# Design review: an antibody against a stress-response A/B barrel protein

The target is a stress-response A/B barrel domain-containing protein from an unclassified Acidobacteriota; the sequence used may be one domain of it. The binder is an antibody Fv, a paired heavy and light variable domain. Every structure and every binding outcome here comes from a structure prediction model's own scoring of the interface; nothing has been measured in a lab.

Target sequence: MIRHIVLFNLKPDLEAADRDWLFGQIQGLGKIASARRLAINRLLDPREGWYKERISAEYGWALTMEFDDEDGLYAYQKDPQHVTVAAEIRKRVTNIKVVDFVNVTTFAG

Starting binder, heavy then light chain: VH: EVQLVESGGGLVQPGGSLRLSCAASGFTISDYSTHWVRQAPGKGLEWVAYIQTNLGMNDYADSVKGRFTISADTSKNTAYLQMNSLRAEDTAVYYCSRFNWIVETKKLEAYWGQGTLVTVSS VL: DIQMTQSPSSLSASVGDRVTITCRASQAITFLLAWYQQKPGKAPKLLIYAADDLESGVPSRFSGSGSGTDFTLTISSLQPEDFATYYCQSFDFRGTFGQGTKVEIK

This is the structural model for those sequences.
Amino acid sequence: MIRHIVLFNLKPDLEAADRDWLFGQIQGLGKIASARRLAINRLLDPREGWYKERISAEYGWALTMEFDDEDGLYAYQKDPQHVTVAAEIRKRVTNIKVVDFVNVTTFAG
Amino acid sequence: EVQLVESGGGLVQPGGSLRLSCAASGFTISDYSTHWVRQAPGKGLEWVAYIQTNLGMNDYADSVKGRFTISADTSKNTAYLQMNSLRAEDTAVYYCSRFNWIVETKKLEAYWGQGTLVTVSS
Amino acid sequence: DIQMTQSPSSLSASVGDRVTITCRASQAITFLLAWYQQKPGKAPKLLIYAADDLESGVPSRFSGSGSGTDFTLTISSLQPEDFATYYCQSFDFRGTFGQGTKVEIK
């Protein structure tokens, strides 16, 4: 299982309607066959001040996705819809980082 | 089972205020987008507002912006629509709805309440 | 805001006719389009989601097609119970509806 994480900040002048359109486009990436999971996540504002001092607040948003394997990830990356949506994301963010993790083990929870 | 139950409709004079409630059961309201959709007598469906509490996002149709406020109380699992400065054209059945595309199943989930009538009349 | 424009606003047809209803988005939407049927006094019923996927329990005479900005609902052989108003809806976090198409049975 591959966990794909995109950390980003929206441009401060982005209108709510354009943000909603962009997040709709991102949601649409979930129709791509290899996508197992997709979520848009907002940075936690911790209730506990001691914890807030310990964590990074560099990125306000995350896109998180899961794929079965690298073949699924690369099929997603090459998909024309992903190419189009990725370009629209880049127009609307001030900064972005992408990290991919391979699952080593899962503990029953 | 997912259920949405609207309440708080009634007769109100122009310029008045009314608060609608949407009680959710079978899911945690803060995890999903909750919408208000209205339908004036003999007219089509009009999207009014949404809230997604976990994302800190909401928005409004231009026709109600500045007059209506959507909110949610997660401890009561209930969404609200505060309607101020009501006008005759706000007369409608108001539906509470949940529309979510589910990536894991590749399906749209669409749930509707039964609606609550708001009448704005002198 | 995305605007959704349906055509026609109303139509009359006979049982057995093929009926086509169109919906156009003012800007590109991906597959995030649904079709609903609404009968008087009832909440809308989902027919088609993701532009062309049939909801469970919906008769196979209903079908959807299209992508981008232009979408179509087709009823291949109109039945008496298909008298209703039909709406398209986009799902870009806002749930914008078309103005509706009333289908009347002769």

Binder residues carry the prefix H: or L: and are numbered sequentially along each chain; residues without a prefix belong to the target. The site combines a helical stretch (A16 to K31) with neighboring strands (R36 to R42, plus W61). It offers an apolar patch around F23 and W61, an acidic spot at D20, and many positive charges: R19, K31, R36, R37 and R42. In the starting model, H:M57 covers the apolar patch, H:Y50 bonds to D20, and H:K106 reaches backbone in the loop between helix and strand.

## Round 1: H:G56R + H:M57L

In terms of predicted binding, H:G56R + H:M57L is an improvement over the starting design, and it becomes the reference. Both positions are in CDR-H2. Leucine at 57 keeps methionine's packing on R19, F23 and W61. At 56, glycine makes only slight contact with R42, whereas arginine packs along it despite the matching charge. The added side-chain contact may help, but the pair was tested together.

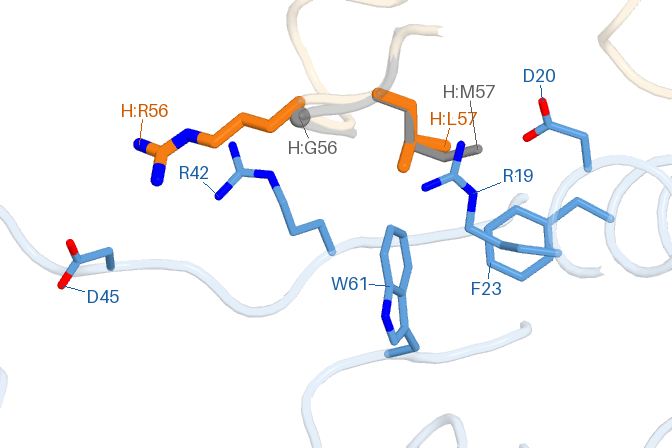
H:G56R and H:M57L with target residues R19, F23, R42 and W61; the old side chains are gray, the new ones orange and the target's residues blue. Here and below, any dashes link polar atoms that lie close in one sampled model; the text follows the consensus of the predictions, so the two can differ.

## Round 2: H:N54D + L:D92N

The complex with the H:N54D + L:D92N variant is predicted to bind about as tightly as the reference, which stays in place. H:54, in CDR-H2, holds R42 through its own backbone, a bond that survives the change of side chain. L:92, in CDR-L3, only grazes D20, W21 and G24 as either aspartate or asparagine. Neither side chain seems to carry much of the interface.

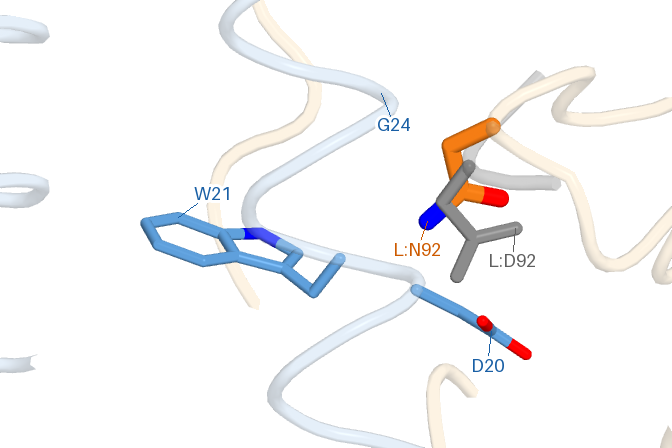
L:D92N beside target residues D20, W21 and G24.

## Round 3: H:L57M + H:W101F

Computationally, the binder carrying H:L57M + H:W101F fares far worse than the reference, so neither substitution is kept. In the reference, H:L57 packs on R19, F23 and W61, while H:W101, in CDR-H3, packs on Q27 and K31. For the variant, the model finds no placement it trusts, so there are no new contacts to interpret and no way to divide the blame.

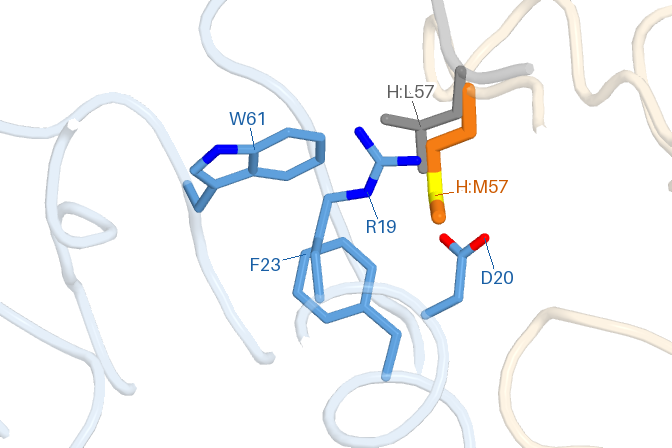
H:L57M near target residues R19, F23 and W61, with the variant laid onto the earlier design's pose.

## Round 4: H:L55F + H:N58Y

For H:L55F + H:N58Y, predicted target affinity is far lower than the reference's, and the reference stands. Both residues are in CDR-H2 and touch the target lightly: H:L55 near I40, R42 and W61, H:N58 near R19. The substitutions put two larger aromatic rings into one loop, and the model no longer settles on a reliable pose. Crowding is a plausible reason, though not one the contacts can confirm.

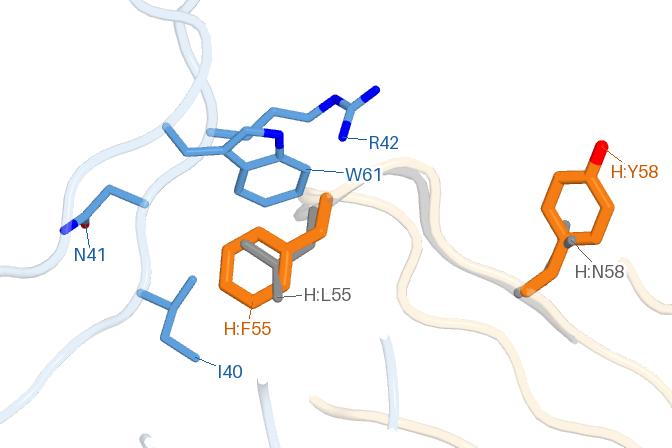
H:L55F and H:N58Y with target residues I40, N41, R42 and W61.

## Round 5: L:F31H + L:D92G

The verdict on L:F31H + L:D92G is an improved binder, by prediction, and this variant becomes the reference. In CDR-L1, histidine keeps phenylalanine's packing on K31 and Q81 but gives up G28. In CDR-L3, glycine leaves only a slight touch on G24. H:L55 gains packing on I40 and W61, while several light-chain contacts disappear. With losses as well as gains, the contacts don't clearly explain the result.

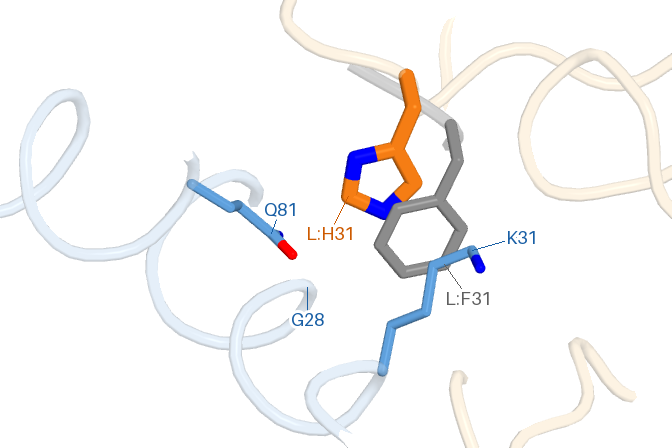
L:F31H with target residues G28, K31 and Q81.

## Round 6: H:S33N + H:N58D + H:W101F

From what the model says, H:S33N + H:N58D + H:W101F likely enhances binding, and all three substitutions are carried forward. H:33, in CDR-H1, has no steady target contact before or after. H:58 stays at the edge of R19, where aspartate's opposite charge may be welcome. H:W101 packs on Q27, G30 and K31; the smaller phenylalanine keeps only K31. The same H:W101F was in round 3's failed pair, so its effect appears to depend on its companions.

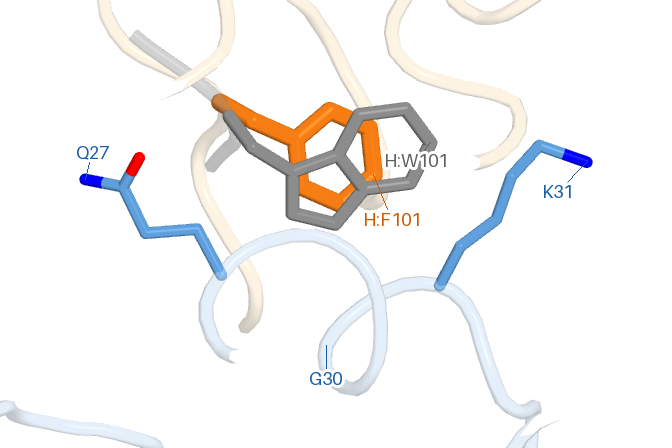
H:W101F with target residues Q27, G30 and K31.

## Round 7: H:L57F + L:T30N

In terms of predicted binding, H:L57F + L:T30N is a large step backward, and the reference is unchanged. Phenylalanine at H:57 still packs on R19, F23 and W61, so the listed contacts alone don't show a fault; its bulk may simply fit less well. In CDR-L1, L:T30 packs on Q25 and G28, while asparagine trades this for a hydrogen bond to Q25. H:L55 also loses its packing on N41.

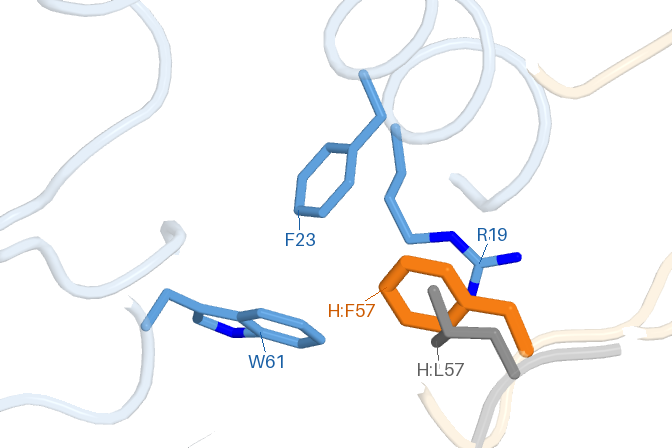
H:L57F with target residues R19, F23 and W61.

## Round 8: H:D59T + H:E104Q

The complex with H:D59T + H:E104Q is predicted to bind about as tightly as the reference, which is retained. At the end of CDR-H2, H:D59 sits near D20, acid against acid; threonine instead hydrogen-bonds to R19 and D20. In CDR-H3, H:E104 forms a salt bridge with R37, and glutamine replaces it with a hydrogen bond to the backbone of R36. Relief at one position may offset the lost salt bridge at the other.

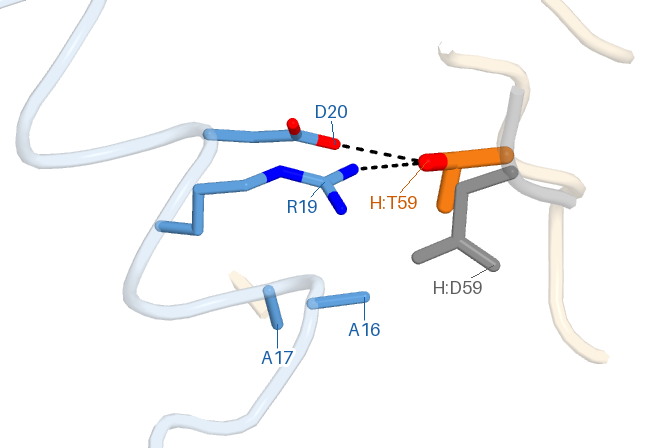
H:D59T with target residues A16, A17, R19 and D20.

## Round 9: H:V103I + L:T30P

Computationally, the binder with H:V103I + L:T30P compares unfavorably with the reference and is set aside. H:V103, in CDR-H3, packs on G30, A35 and R37; isoleucine, one carbon larger, trades A35 for L38. Proline at L:30 keeps the packing on Q25 but loses G28. Both changes shift contacts only modestly, and nothing separates their effects.

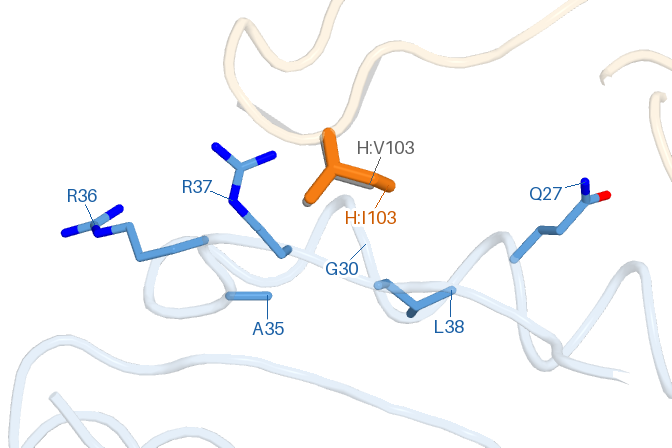
H:V103I with target residues G30, A35, R37 and L38.

## Round 10: H:L57M + H:E104R

For H:L57M + H:E104R, predicted target affinity is lower than the reference's, so the reference remains. Methionine at H:57 packs on the same R19, F23 and W61 as leucine. The sharper change is at H:104, where glutamate's salt bridge with R37 gives way to an arginine facing an arginine. That repulsion is the likelier cause, although the two substitutions were never separated.

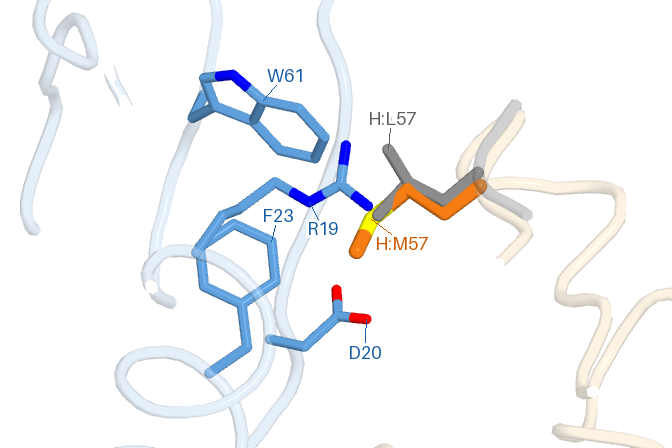
H:L57M with target residues R19, F23 and W61.

## Round 11: H:Y50L + L:A28W

The verdict on H:Y50L + L:A28W is a severely impaired binder, as modelled, and neither is adopted. H:Y50, in CDR-H2, hydrogen-bonds to R19 and D20 and packs on D20; leucine, with no polar group on its side chain, merely brushes D20. In CDR-L1, tryptophan at L:28 gains packing on Q25, T84 and V85 but loses a backbone bond to Q25. The lost polar contacts at H:50 may outweigh that added surface.

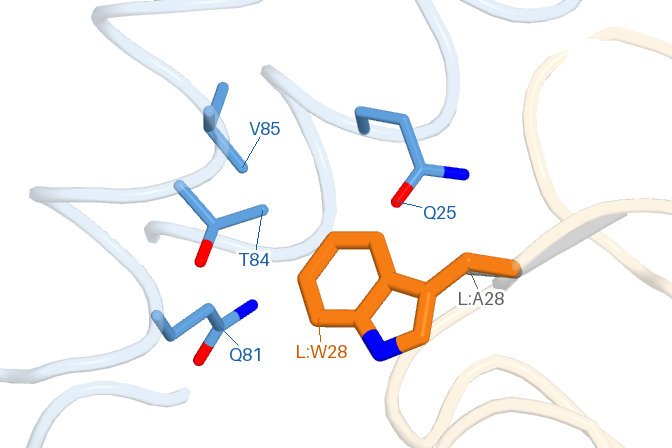
L:A28W with target residues Q25, T84 and V85.

## Round 12: H:K106G + L:G92L

From what the model says, H:K106G + L:G92L likely diminishes binding by a wide margin, leaving the reference as it was. The side chain of H:K106, in CDR-H3, hydrogen-bonds to the backbone of G30, I32 and A35 and packs on A33. Glycine has no side chain to do any of this. L:G92 only skirts G24 and Q27. The model gives no dependable pose for the variant, so leucine's part is unknown.

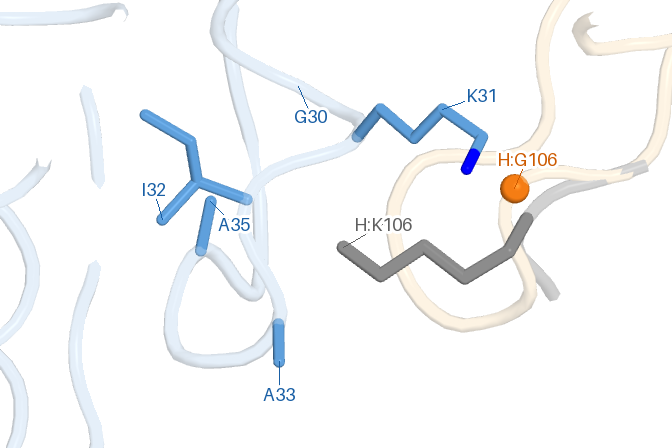
H:K106G near target residues G30, I32, A33 and A35, with the variant laid onto the earlier design's pose.

## Round 13: H:R56Q + H:K106R

In terms of predicted binding, H:R56Q + H:K106R falls far behind the reference and is dropped. Glutamine at H:56 still packs on R42, without the like charge. Arginine at H:106 keeps lysine's backbone hydrogen bonds and adds one to A33, but also comes close to R36, another positive charge. That may count against it; otherwise the fuller contact list doesn't explain so large a drop.

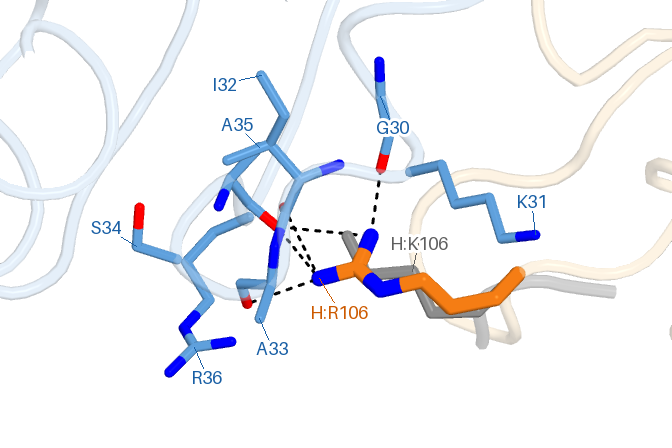
H:K106R with target residues G30, K31, I32, A33, A35 and R36.

## Round 14: H:T53V + H:A110V

The complex with H:T53V + H:A110V is predicted to bind more tightly than the reference, and it takes over that role. H:53, in CDR-H2, and H:110, in CDR-H3, have no steady contact with the target, before or after. The only listed change is lost packing between L:T30 and G28. The contacts therefore don't explain the gain; an effect within the antibody itself is possible but not shown.

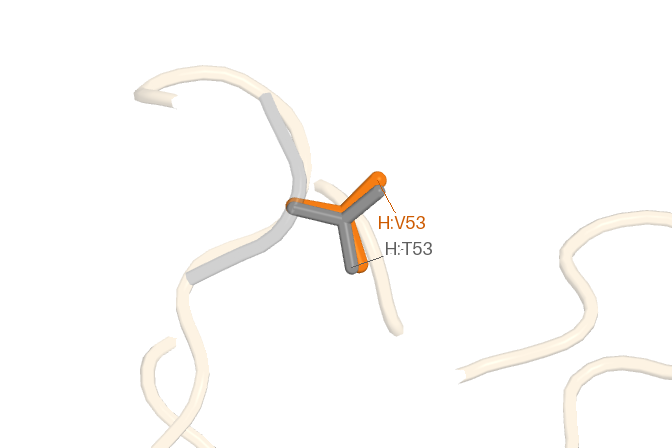
H:T53V, with no target residue close enough to be drawn.

## Round 15: H:K106R + L:I29T

Computationally, the binder carrying H:K106R + L:I29T does far worse than the reference, which is kept. Arginine at H:106 again holds the backbone of G30, I32 and A35, adds K31, and exchanges packing on A33 for packing on K31. Its bulk and charge beside K31 may be unhelpful. L:I29T, in CDR-L1, barely meets Q25 in either form.

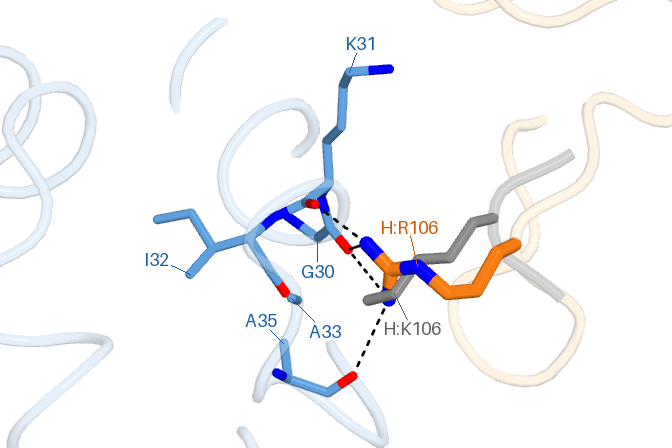
H:K106R with target residues G30, K31, I32, A33 and A35.

## Round 16: H:E104D + L:T30S + L:R94K

For H:E104D + L:T30S + L:R94K, predicted target affinity is far lower than the reference's, and none is kept. The shorter aspartate at H:104 loses the salt bridge with R37, though it still packs there and bonds to its backbone. L:T30S changes little. In CDR-L3, lysine at L:94 keeps the salt bridge with D20 but loses packing on A17. Shorter reach at H:104 may contribute; the three can't be separated.

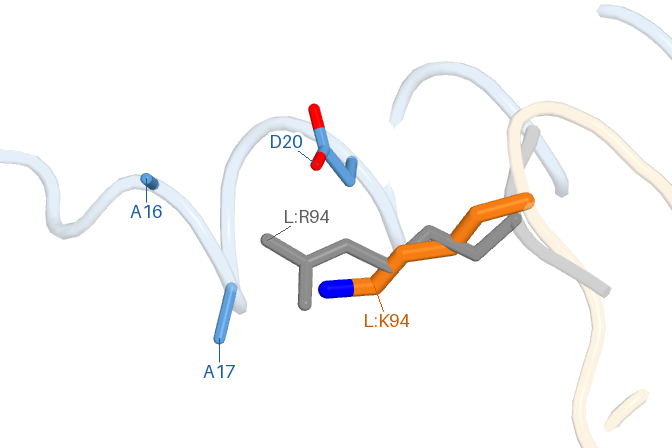
L:R94K with target residues A17 and D20.

## The best design

The round 14 variant is the best overall, and is predicted to bind far better than the start. It carries H:S33N, H:T53V, H:G56R, H:M57L, H:N58D, H:W101F, H:A110V, L:F31H and L:D92G.

Final binder, heavy then light chain: VH: EVQLVESGGGLVQPGGSLRLSCAASGFTISDYNTHWVRQAPGKGLEWVAYIQVNLRLDDYADSVKGRFTISADTSKNTAYLQMNSLRAEDTAVYYCSRFNFIVETKKLEVYWGQGTLVTVSS VL: DIQMTQSPSSLSASVGDRVTITCRASQAITHLLAWYQQKPGKAPKLLIYAADDLESGVPSRFSGSGSGTDFTLTISSLQPEDFATYYCQSFGFRGTFGQGTKVEIK

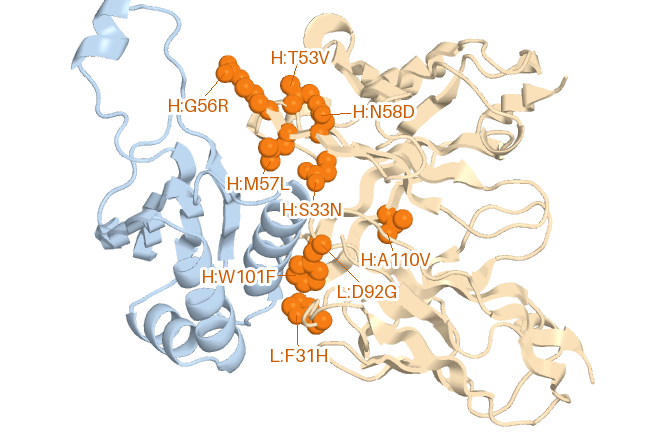
The whole final complex, with the target pale blue, the binder pale orange and the side chains that differ from the start shown as orange spheres.

## What this target wants from a binder

The predictions favor a mid-sized apolar side chain at H:57, over R19, F23 and W61. Leucine is in the best design; methionine and phenylalanine appear only in losing combinations once leucine is in place. At H:50, they favor a tyrosine that can both pack on and hydrogen-bond to D20.

H:106 calls for lysine, reaching the backbone of the loop from G30 to A35. Glycine and arginine both accompany large predicted losses, arginine with two different partners. Nearby, H:104 should face R37 with an acid long enough for a salt bridge. Glutamine is tolerated alongside H:D59T, while arginine is best avoided.

On the light chain, L:94 suits a positive charge against D20, and L:31 accepts histidine near K31. L:T30 is worth leaving alone, since asparagine, proline and serine all appear in losing combinations, though never by themselves. Be wary of extra bulk at H:55 and H:58, and of new positive charge near the target's arginines, with H:R56 as a reminder that this is not absolute. Most substitutions were tested together, so single changes at H:57, H:104 and H:106 would teach the most next.